# Editing an antibody against a blue copper domain protein

The target was a blue (type 1) copper domain-containing protein from Bacteroidota.

Target sequence: MKKIILLTVLLFLSCSSDSSDDGYGQYDNGDSYNNSSDSGYPVSVSPNGMSDYMLSGKDRNGNISGNDPQIEFKVGDKISFTVSSSGHPFYLKTKASVGTADIIMGISNNGTSSGKISWTPTQAGTFYYQCSLHADMSGMIVITD

Starting antibody Fv, numbered sequentially along each chain: VH: QVQLVQSGAEVKKPGSSVKVSCKASGGFFFTSAISWVRQAPGQGLEWMGWIYPTFGKTNYAQKFQGRVIITADESSNTAYMELNSLKSEDTAVYYCAKRYKGFSPDPGAPSSNGLDIWGQGTMVTVSS VL: DIVLTQTPLSLPVSLGDQASISCRSSQSLLDSEGITYLHWYLQKPGQSPKLLIYKVSNRASGVPDRFSGSGSGTDFTLKISRVEAEDLGVYFCSQGSVETPWTFGAGTKLELK

Predicted starting complex, target first:
Amino acid sequence: MKKIILLTVLLFLSCSSDSSDDGYGQYDNGDSYNNSSDSGYPVSVSPNGMSDYMLSGKDRNGNISGNDPQIEFKVGDKISFTVSSSGHPFYLKTKASVGTADIIMGISNNGTSSGKISWTPTQAGTFYYQCSLHADMSGMIVITD
Amino acid sequence: QVQLVQSGAEVKKPGSSVKVSCKASGGFFFTSAISWVRQAPGQGLEWMGWIYPTFGKTNYAQKFQGRVIITADESSNTAYMELNSLKSEDTAVYYCAKRYKGFSPDPGAPSSNGLDIWGQGTMVTVSS
Amino acid sequence: DIVLTQTPLSLPVSLGDQASISCRSSQSLLDSEGITYLHWYLQKPGQSPKLLIYKVSNRASGVPDRFSGSGSGTDFTLKISRVEAEDLGVYFCSQGSVETPWTFGAGTKLELK
């Protein structure tokens, strides 16, 4: 393994919300328990050709599913990506672009094609998951305070 | 869902330039390309190029290489197409278009790579 | 550049007829993952194009099942099993991926006899 300089600031902020659209998946807000201290929000990642990542799991709006979905969390949420996308390196980035520029620093295994990426965001903003090879394989990650 | 709204019709002289805008609204998604396609009166569709708005990567059709500049302003959800050195044969309706990206009700459903969101078109007339 | 050749360029029909439109590519459209990015659009007079069929044979949302697409490699077909008045207009095939320029066929005008 290459030398990895890891500077991770872990901030934990948890908030539940009831967002209105449950046409694509099952929302469970209010009395839902999200795993907040160990694995937090589990997200599975697989490829759909060179066009999309297929995601499934949970975010702050409930269940997520489908191709390149927008996913939403808060600062301090523990997000765990389980990546099974051989040939499609999965990067967490500050911009939606191919290549390895603009990666979010301090995240172990960022860019894996197979394995787990754990991320606890420390700043609110708009971020992206992005294949380094295929520009269309990307989606938005919205982090709020 | 997402709508693409283009700037209004323009009348231009040969040798001048035109810049058409395309604003996305209603649940904007930056992670797919915005294409520009033109259609001369009575003619077919002609792809001009695309841009990925979040980082400005472009791809231009060979015919327009050197005359077209496609840009985007991420903060305003707007893409632009500028065509330089206009000639009478550049008289056309200019469209912006993109693929939809968003939640899918069926995990594993086929992803469309087609242009399923189109602007209303912008007529550009080049005449003396 | 990949050239798409549509035939016929004009297709006169009566309502209720079957219609068939061919699109031929200058090279195979099958990618390394077994996917073919060949799409069909309908443009009605005065309107923007509308996606009908994506990836050879998949109907876009709201497209009636009288439309079907088929083909592989270089040869593709759009069929309409029973033409209705709302189907009149110009049909375009297209191809394109993230790695190649997009191209359109010249169009096939479906019109009343």
């Amino acid at each position: 393994m290459k030398k990895i300089i890891l500077l991770t600031v872990l901030l934990f902020l948890s908030c539940s919300s009831d967002s209105s659209d449950d046409g694509y998946g099952q929302y469970d807000n209010g009395d839902s328990y999200n795993n907040s201290s160990d694995s937090g929000y589990p997200v599975s990642v697989s490829p759909n050709g060179m066009s999309d990542y297929m995601l499934s799991g949970k975010d702050r709006n409930g269940n997520i599913s489908g191709n390149d979905p927008q996913i939403e969390f808060k600062v301090g949420d523990k997000i765990s990506f389980t990546v099974s996308s051989s040939g499609h390196p999965f990067y967490l980035k500050t911009k939606a672009s191919v290549g390895t520029a603009d990666i979010i620093m301090g995240i172990s295994n960022n860019g894996t094609s197979s394995g787990k990426i754990s991320w606890t965001p420390t700043q609110a903003g708009t971020f992206y998951y992005q294949c380094s090879l295929h520009a269309d394989m990307s989606g938005m990650i919205v982090i709020t305070d | 869902q997402v709508q693409l709204v283009q700037s209004g019709a323009e009348v231009k002289k040969p040798g001048s330039s035109v810049k058409v805008s395309c604003k996305a609204s209603g649940g904007f998604f930056f992670t797919s390309a915005i294409s520009w396609v033109r259609q001369a009166p009575g003619q077919g569709l002609e792809w001009m190029g695309w841009i990925y708005p979040t980082f400005g990567k472009t791809n231009y059709a060979q015919k327009f290489q050197g005359r077209v500049i496609i840009t985007a302003d991420e903060s305003s959800n707007t893409a632009y197409m500028e065509l330089n050195s206009l000639k009478s044969e550049d008289t056309a309706v200019y469209y912006c278009a993109k693929r939809y990206k968003g939640f899918s009700p069926d995990p594993g459903a086929p992803s469309s790579n087609g242009l399923d969101i189109w602007g209303q078109g912008t007529m550009v007339t080049v005449s003396s | 550049d990949i050239v798409l050749t549509q035939t016929p360029l004009s297709l006169p029909v009566s309502l209720g007829d079957q219609a068939s439109i061919s699109c031929r590519s200058s090279q195979s459209l099958l990618d390394s993952e077994g996917i073919t990015y060949l799409h069909w659009y309908l443009q009605k007079p005065g309107q923007s194009p509308k996606l009908l069929i994506y990836k050879v044979s998949n109907r876009a949302s709201g497209v009636p099942d009288r439309f079907s697409g088929s083909g592989s490699g270089t040869d593709f077909t759009l069929k309409i099993s029973r033409v209705e008045a709302e189907d009149l207009g110009v049909y375009f095939c297209s191809q394109g991926s993230v790695e190649t320029p997009w191209t359109f066929g010249a169009g096939t005008k479906l019109e009343l006899k």

Every structure and outcome here was a computed prediction, presumably a fair guess but never a measurement.

## Heavy-chain T54V, R99K and P110L

Our first mutant, heavy-chain T54V, R99K and P110L, ranked lower than the starting design, which remained the reference. Heavy-chain Thr54 had hydrogen-bonded to the backbone of target Ala96, Arg99 had formed a salt bridge with target Asp52, and Pro110 had grazed target Asn48. The mutant could not be placed reliably, so the cause stayed open.

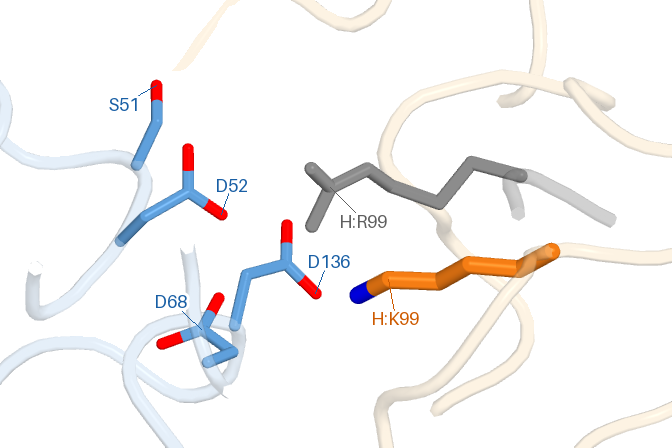
Heavy-chain R99K is shown with the old side chain gray, the new one orange, and target Ser51, Asp52, Asp68 and Asp136 blue. Only one of the repeated predictions is pictured each time, with dashes for its possible hydrogen bonds; the text follows the consensus of the predictions, so the two can differ.

## Heavy-chain F28V and Y52A

Predicted affinity fell with heavy-chain F28V and Y52A. Phe28 had only brushed target Met140, but Tyr52 had rested against target Ala135 and Asp136, hydrogen-bonding to the latter. Losing that ring and hydroxyl seemed the likelier cost, though no dependable pose emerged to check it.

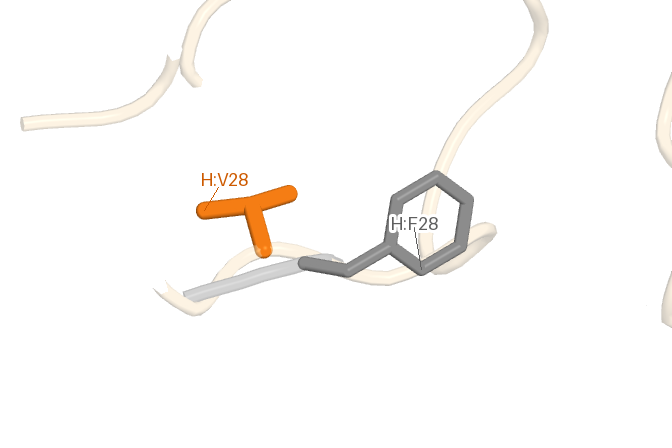
Heavy-chain F28V is laid onto the earlier pose, with no target residue near enough to draw.

## Heavy-chain F28L and A33W, light-chain Y37S

Heavy-chain F28L and A33W with light-chain Y37S came out behind in the prediction. The original residues had made only glancing contacts: Phe28 with target Met140, Ala33 with Asp136, and Tyr37 with Met50 and Ser51. Tryptophan may have been too bulky, but the mutant's placement was too uncertain to tell.

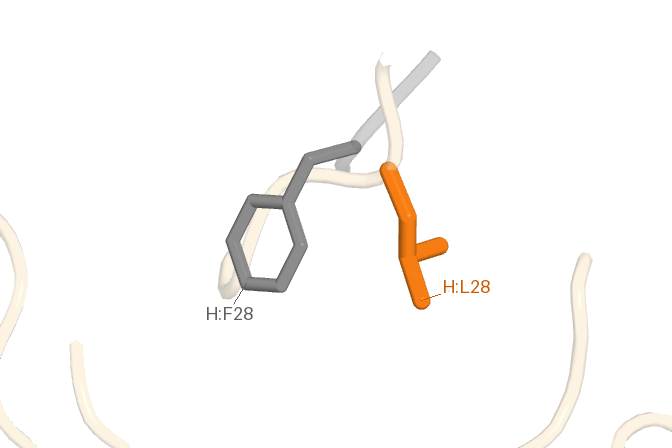
Heavy-chain F28L is overlaid on the earlier pose, with no target residue in drawing range.

## Heavy-chain F30Q, R99K and F103Q

With heavy-chain F30Q, R99K and F103Q, predicted affinity rose sharply, and all three entered the reference. Gln30 settled against target Met140, which phenylalanine had hardly reached. Lys99 kept the salt bridge to target Asp52, added one to Asp136 and hydrogen-bonded to the Ser51 backbone.

Further along CDR-H3, Gln103 traded packing against target Pro69 for a hydrogen bond to the Ser65 backbone, and heavy-chain Ser104 paired with that same backbone. This polar network plausibly helped, but no edit could claim the credit alone; R99K had also been in our first mutant.

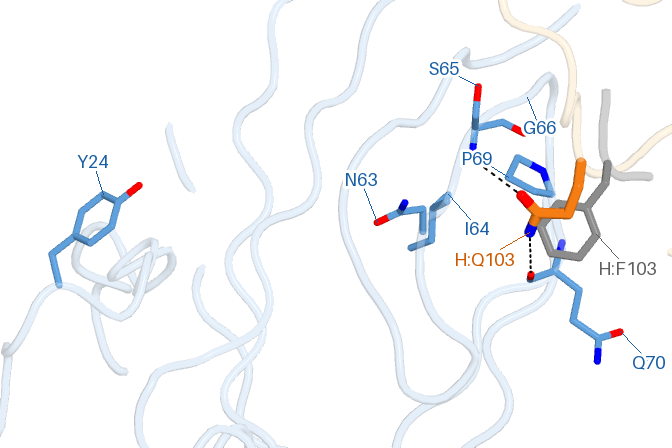
Heavy-chain F103Q appears near target residues including Ser65, Gly66 and Pro69.

## Heavy-chain S111R

Heavy-chain S111R ranked far lower than the new reference. Arginine lay against target Asn67 just as serine had, and heavy-chain Phe28 even gained contact with target Met140. The contacts did not explain the drop, though a long, charged side chain may have suited this loop position poorly.

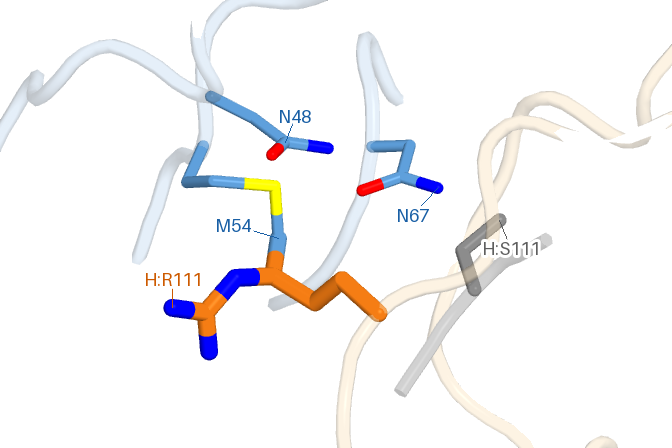
Heavy-chain S111R is shown with target Asn48, Met54 and Asn67.

## Heavy-chain N113D

Predicted affinity was much lower for heavy-chain N113D. Asn113 had sat at the fringe of target Asn48, Ser51 and Asp52. Aspartate has nearly the same shape, so repulsion from Asp52 was a reasonable suspicion, although the mutant yielded no trustworthy pose.

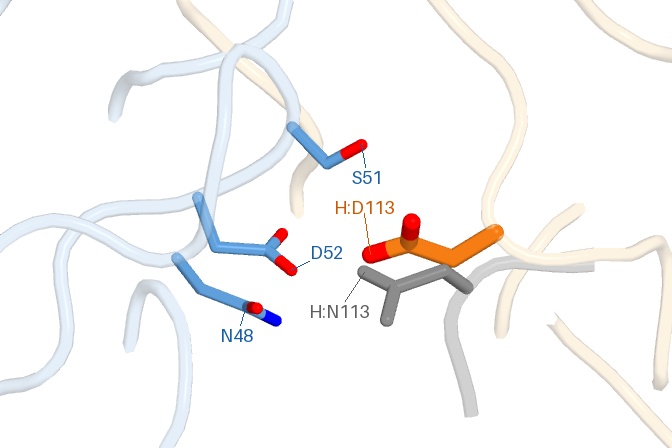
Heavy-chain N113D is laid onto the earlier pose beside target Asn48, Ser51 and Asp52.

## Heavy-chain T54I, light-chain E33D

The pair heavy-chain T54I and light-chain E33D came out far behind in the prediction. Ile54 leaned on target Ala96 and Tyr128 but lacked the hydroxyl that had bonded to the Ala96 backbone. The shorter Asp33 touched target Met50 and gave up glutamate's hydrogen bond to His88. Either lost bond could have mattered.

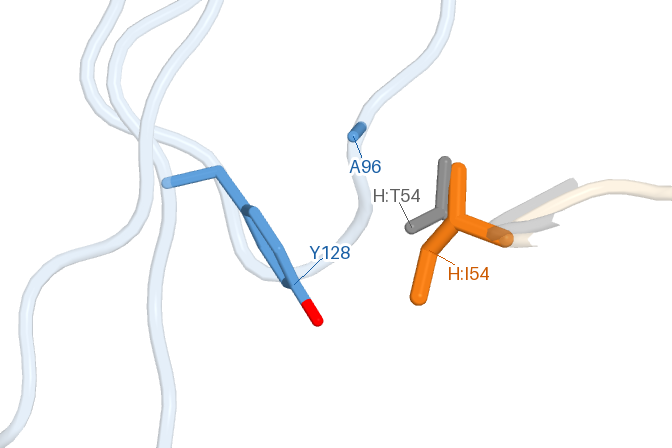
Heavy-chain T54I appears beside target Ala96 and Tyr128.

## Heavy-chain F55L, light-chain D31E and Y37T

Heavy-chain F55L with light-chain D31E and Y37T ranked lower. Leu55 kept contact with target Ser97 but not Ala96, and heavy-chain Thr54 lost its bond to Ala96 too. Light-chain Tyr37 had by now been hydrogen-bonding to target Ser51 and the Met50 backbone; threonine made no lasting contact. Light-chain position 31 skimmed Met50 either way.

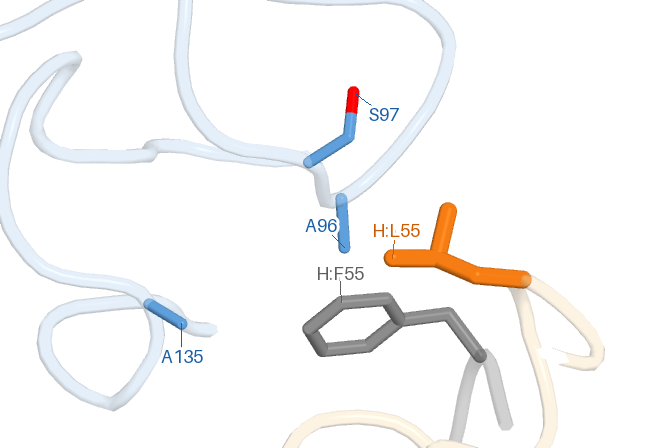
Heavy-chain F55L is shown with target Ala96, Ser97 and Ala135.

## Heavy-chain T54V and F55H

Heavy-chain T54V and F55H came out ahead in the prediction, and both were carried forward. Val54 surrendered the hydrogen bond to the target's Ala96 backbone and nestled against Ala96 and Tyr128. His55, still touching target Ser97, now supplied that bond, as phenylalanine could not.

This handover may explain why a hydrophobic residue at heavy-chain position 54 was tolerated here, whereas the earlier valine and isoleucine mutants had both kept Phe55.

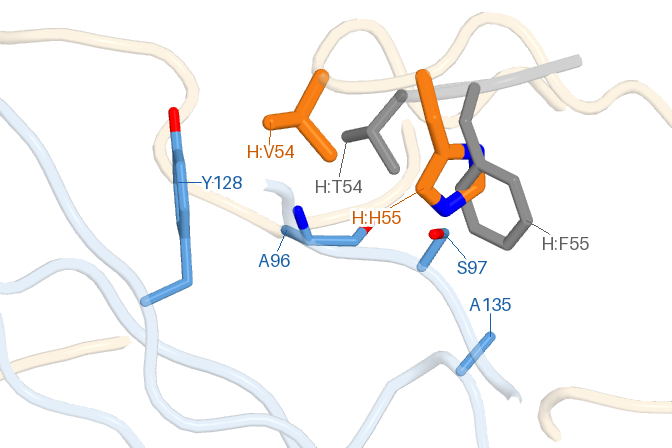
Heavy-chain F55H and T54V appear with target Ala96, Ser97, Tyr128 and Ala135.

## Heavy-chain P105Q, A109L and N113Y

Predicted affinity fell steeply with heavy-chain P105Q, A109L and N113Y. Gln105 found target Asn61, but Leu109 lost a faint contact with Asn67, and Tyr113 no longer rested on Ser51. The pose shifted, and heavy-chain Gln103 and Ser104 both let go of target Ser65, perhaps the larger cost.

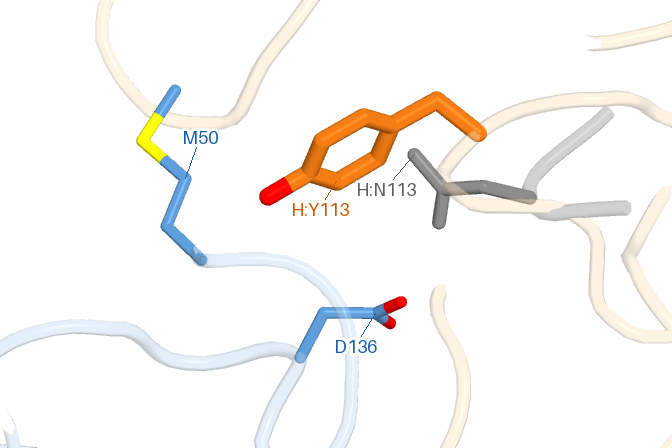
Heavy-chain N113Y is shown near target Met50 and Asp136, with the old binder laid onto the new pose.

## Heavy-chain K101R

Heavy-chain K101R ranked far lower. Arginine retained lysine's salt bridge to target Asp68 and its bonds to the Asp136 and Ser138 backbones, and added a bridge to Asp136. Those contacts offered no explanation, but the pose moved, suggesting that the broader guanidinium group fitted only at a price elsewhere.

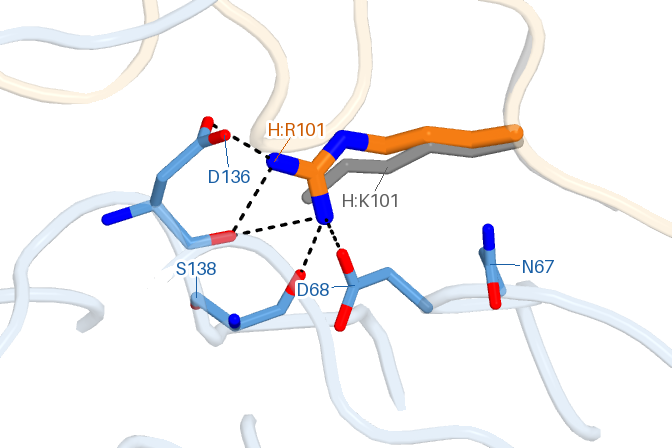
Heavy-chain K101R appears with target Asn67, Asp68, Asp136 and Ser138, the old binder overlaid on the new pose.

## Heavy-chain S32R and P107G

For heavy-chain S32R and P107G, predicted affinity was far lower. Where serine had scarcely met target Asp136, Arg32 bridged to Asp52, Asp68 and Asp136 and bonded to the Ser51 backbone. Meanwhile heavy-chain Lys99 lost its own Ser51 bond, and heavy-chain Thr31 left target Gly139. Arginine may have competed for a site the lysines already served. Heavy-chain position 107 held no steady contact before or after, though glycine could have loosened the loop.

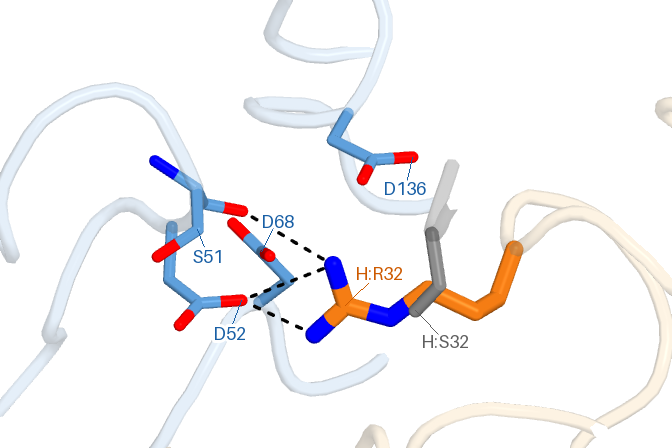
Heavy-chain S32R is shown among target Ser51, Asp52, Asp68 and Asp136.

## Heavy-chain S104Y and P107Y

The prediction put heavy-chain S104Y and P107Y far behind. Tyr104 met target Asn61, while Tyr107 spread across target Asn63, Ile64, Ser65 and Pro69 and bonded to Asp59. However, the pose changed, and heavy-chain positions 103 and 104 lost their bonds to Ser65. The added surface apparently did not compensate.

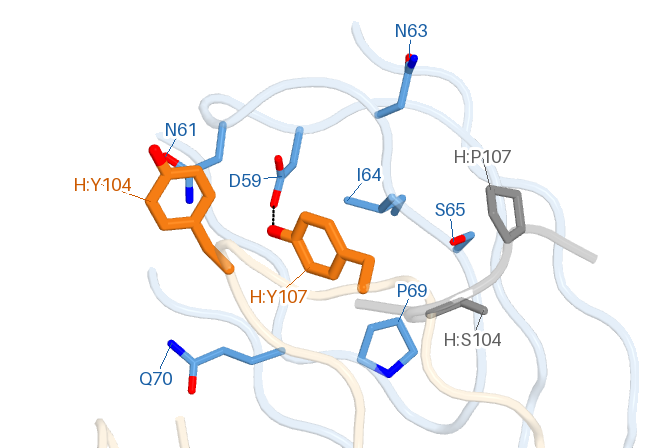
Heavy-chain P107Y and S104Y appear near target Asp59, Asn61, Ser65 and Pro69, with the old binder laid onto the new pose.

## Heavy-chain S111G

Heavy-chain S111G ranked higher and became the reference. Serine had hydrogen-bonded to target Asp52 and touched Asn67; glycine bonded through its backbone to Asn48 and Asn67. Light-chain Glu99 also gained packing and a hydrogen bond at target Ala135. Glycine's flexibility probably allowed a loop shape less accessible to serine or arginine.

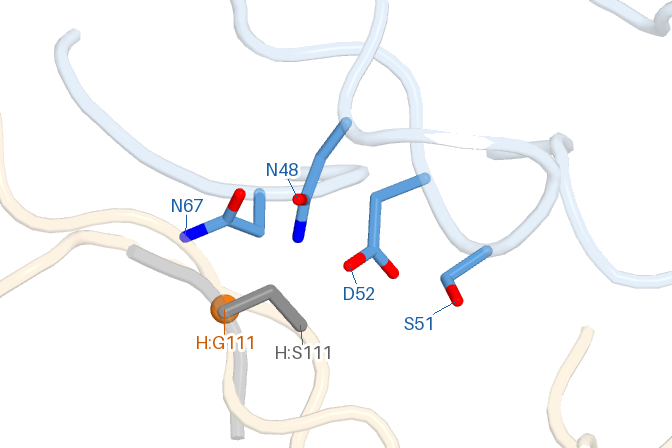
Heavy-chain S111G is shown with target Asn48, Ser51, Asp52 and Asn67.

## Heavy-chain K99R, Q103D and G111S

Predicted affinity fell a long way with heavy-chain K99R, Q103D and G111S. Arg99 added a salt bridge to target Asp68, but Asp103 and its neighbour Ser104 lost their bonds to target Ser65, and Ser111 lost glycine's bonds to target Asn48 and Asn67. Undoing S111G likely contributed, while the other edits' shares were unclear.

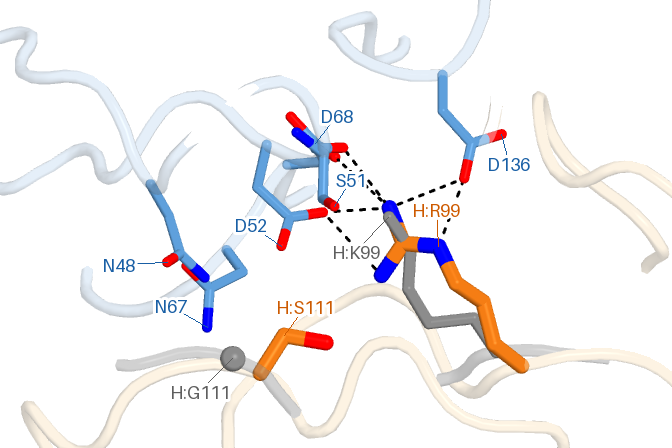
Heavy-chain K99R and G111S appear with target Asn48, Ser51, Asp52, Asn67, Asp68 and Asp136.

## Heavy-chain H55F and G102S, light-chain E99D

Heavy-chain H55F and G102S with light-chain E99D ranked much lower. Phe55 could not keep histidine's bond to target Ala96. Ser102 gained contacts with target Gly66, Pro69 and Gln70, but the pose shifted and the bonds to target Ser65 disappeared again. The shorter light-chain Asp99 lost glutamate's bonds to the target's Ala135 and Asp136 backbones. Any of these losses could have contributed.

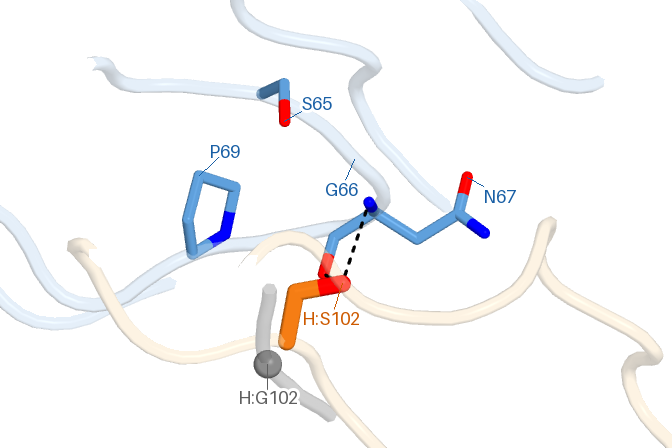
Heavy-chain G102S is shown with target Ser65, Gly66, Asn67 and Pro69, the old binder overlaid on the new pose.

## The final design and what the target favored

The best design carried heavy-chain F30Q, T54V, F55H, R99K, F103Q and S111G. It ranked far higher than the start, with a confidently predicted interface.

Final sequence: VH: QVQLVQSGAEVKKPGSSVKVSCKASGGFFQTSAISWVRQAPGQGLEWMGWIYPVHGKTNYAQKFQGRVIITADESSNTAYMELNSLKSEDTAVYYCAKKYKGQSPDPGAPGSNGLDIWGQGTMVTVSS VL: DIVLTQTPLSLPVSLGDQASISCRSSQSLLDSEGITYLHWYLQKPGQSPKLLIYKVSNRASGVPDRFSGSGSGTDFTLKISRVEAEDLGVYFCSQGSVETPWTFGAGTKLELK

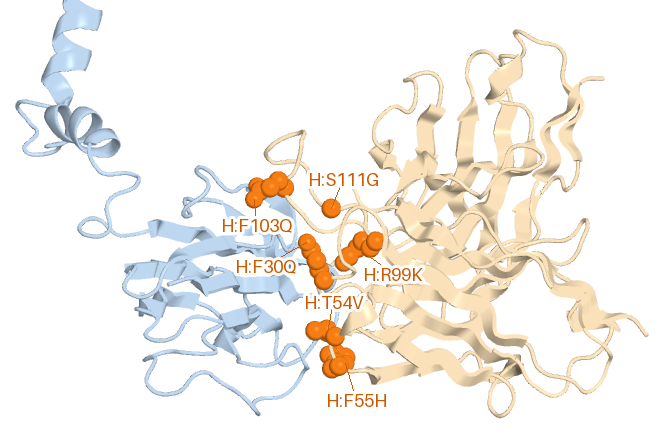
The whole final complex shows the target pale blue, the binder pale orange and the changed side chains as orange spheres.

So what did this target want? At its acidic patch of Asp52, Asp68 and Asp136, the predictions favored lysines at heavy-chain positions 99 and 101, with heavy-chain Tyr52 also bonding to Asp136. They favored a CDR-H3 rich in hydrogen bonds: Gly102 and Gly111 to target Asn67, neutral Gln103 and small Ser104 to target Ser65, and Asn113 to target Ser51.

Around that core, they favored heavy-chain Gln30 on target Met140, heavy-chain Thr31 and Val54 against target Tyr128, and a donor such as heavy-chain His55 for the target's Ala96 backbone. Light-chain Glu33, Tyr37 and Glu99 seemed to need their length to bond with target His88, Met50 and Ala135, respectively.

The predictions went against extra arginines around the acidic patch, negative charge at heavy-chain position 113, and CDR-H3 edits that broke the bonds from Gln103 and Ser104 to target Ser65, even when new contacts appeared in exchange.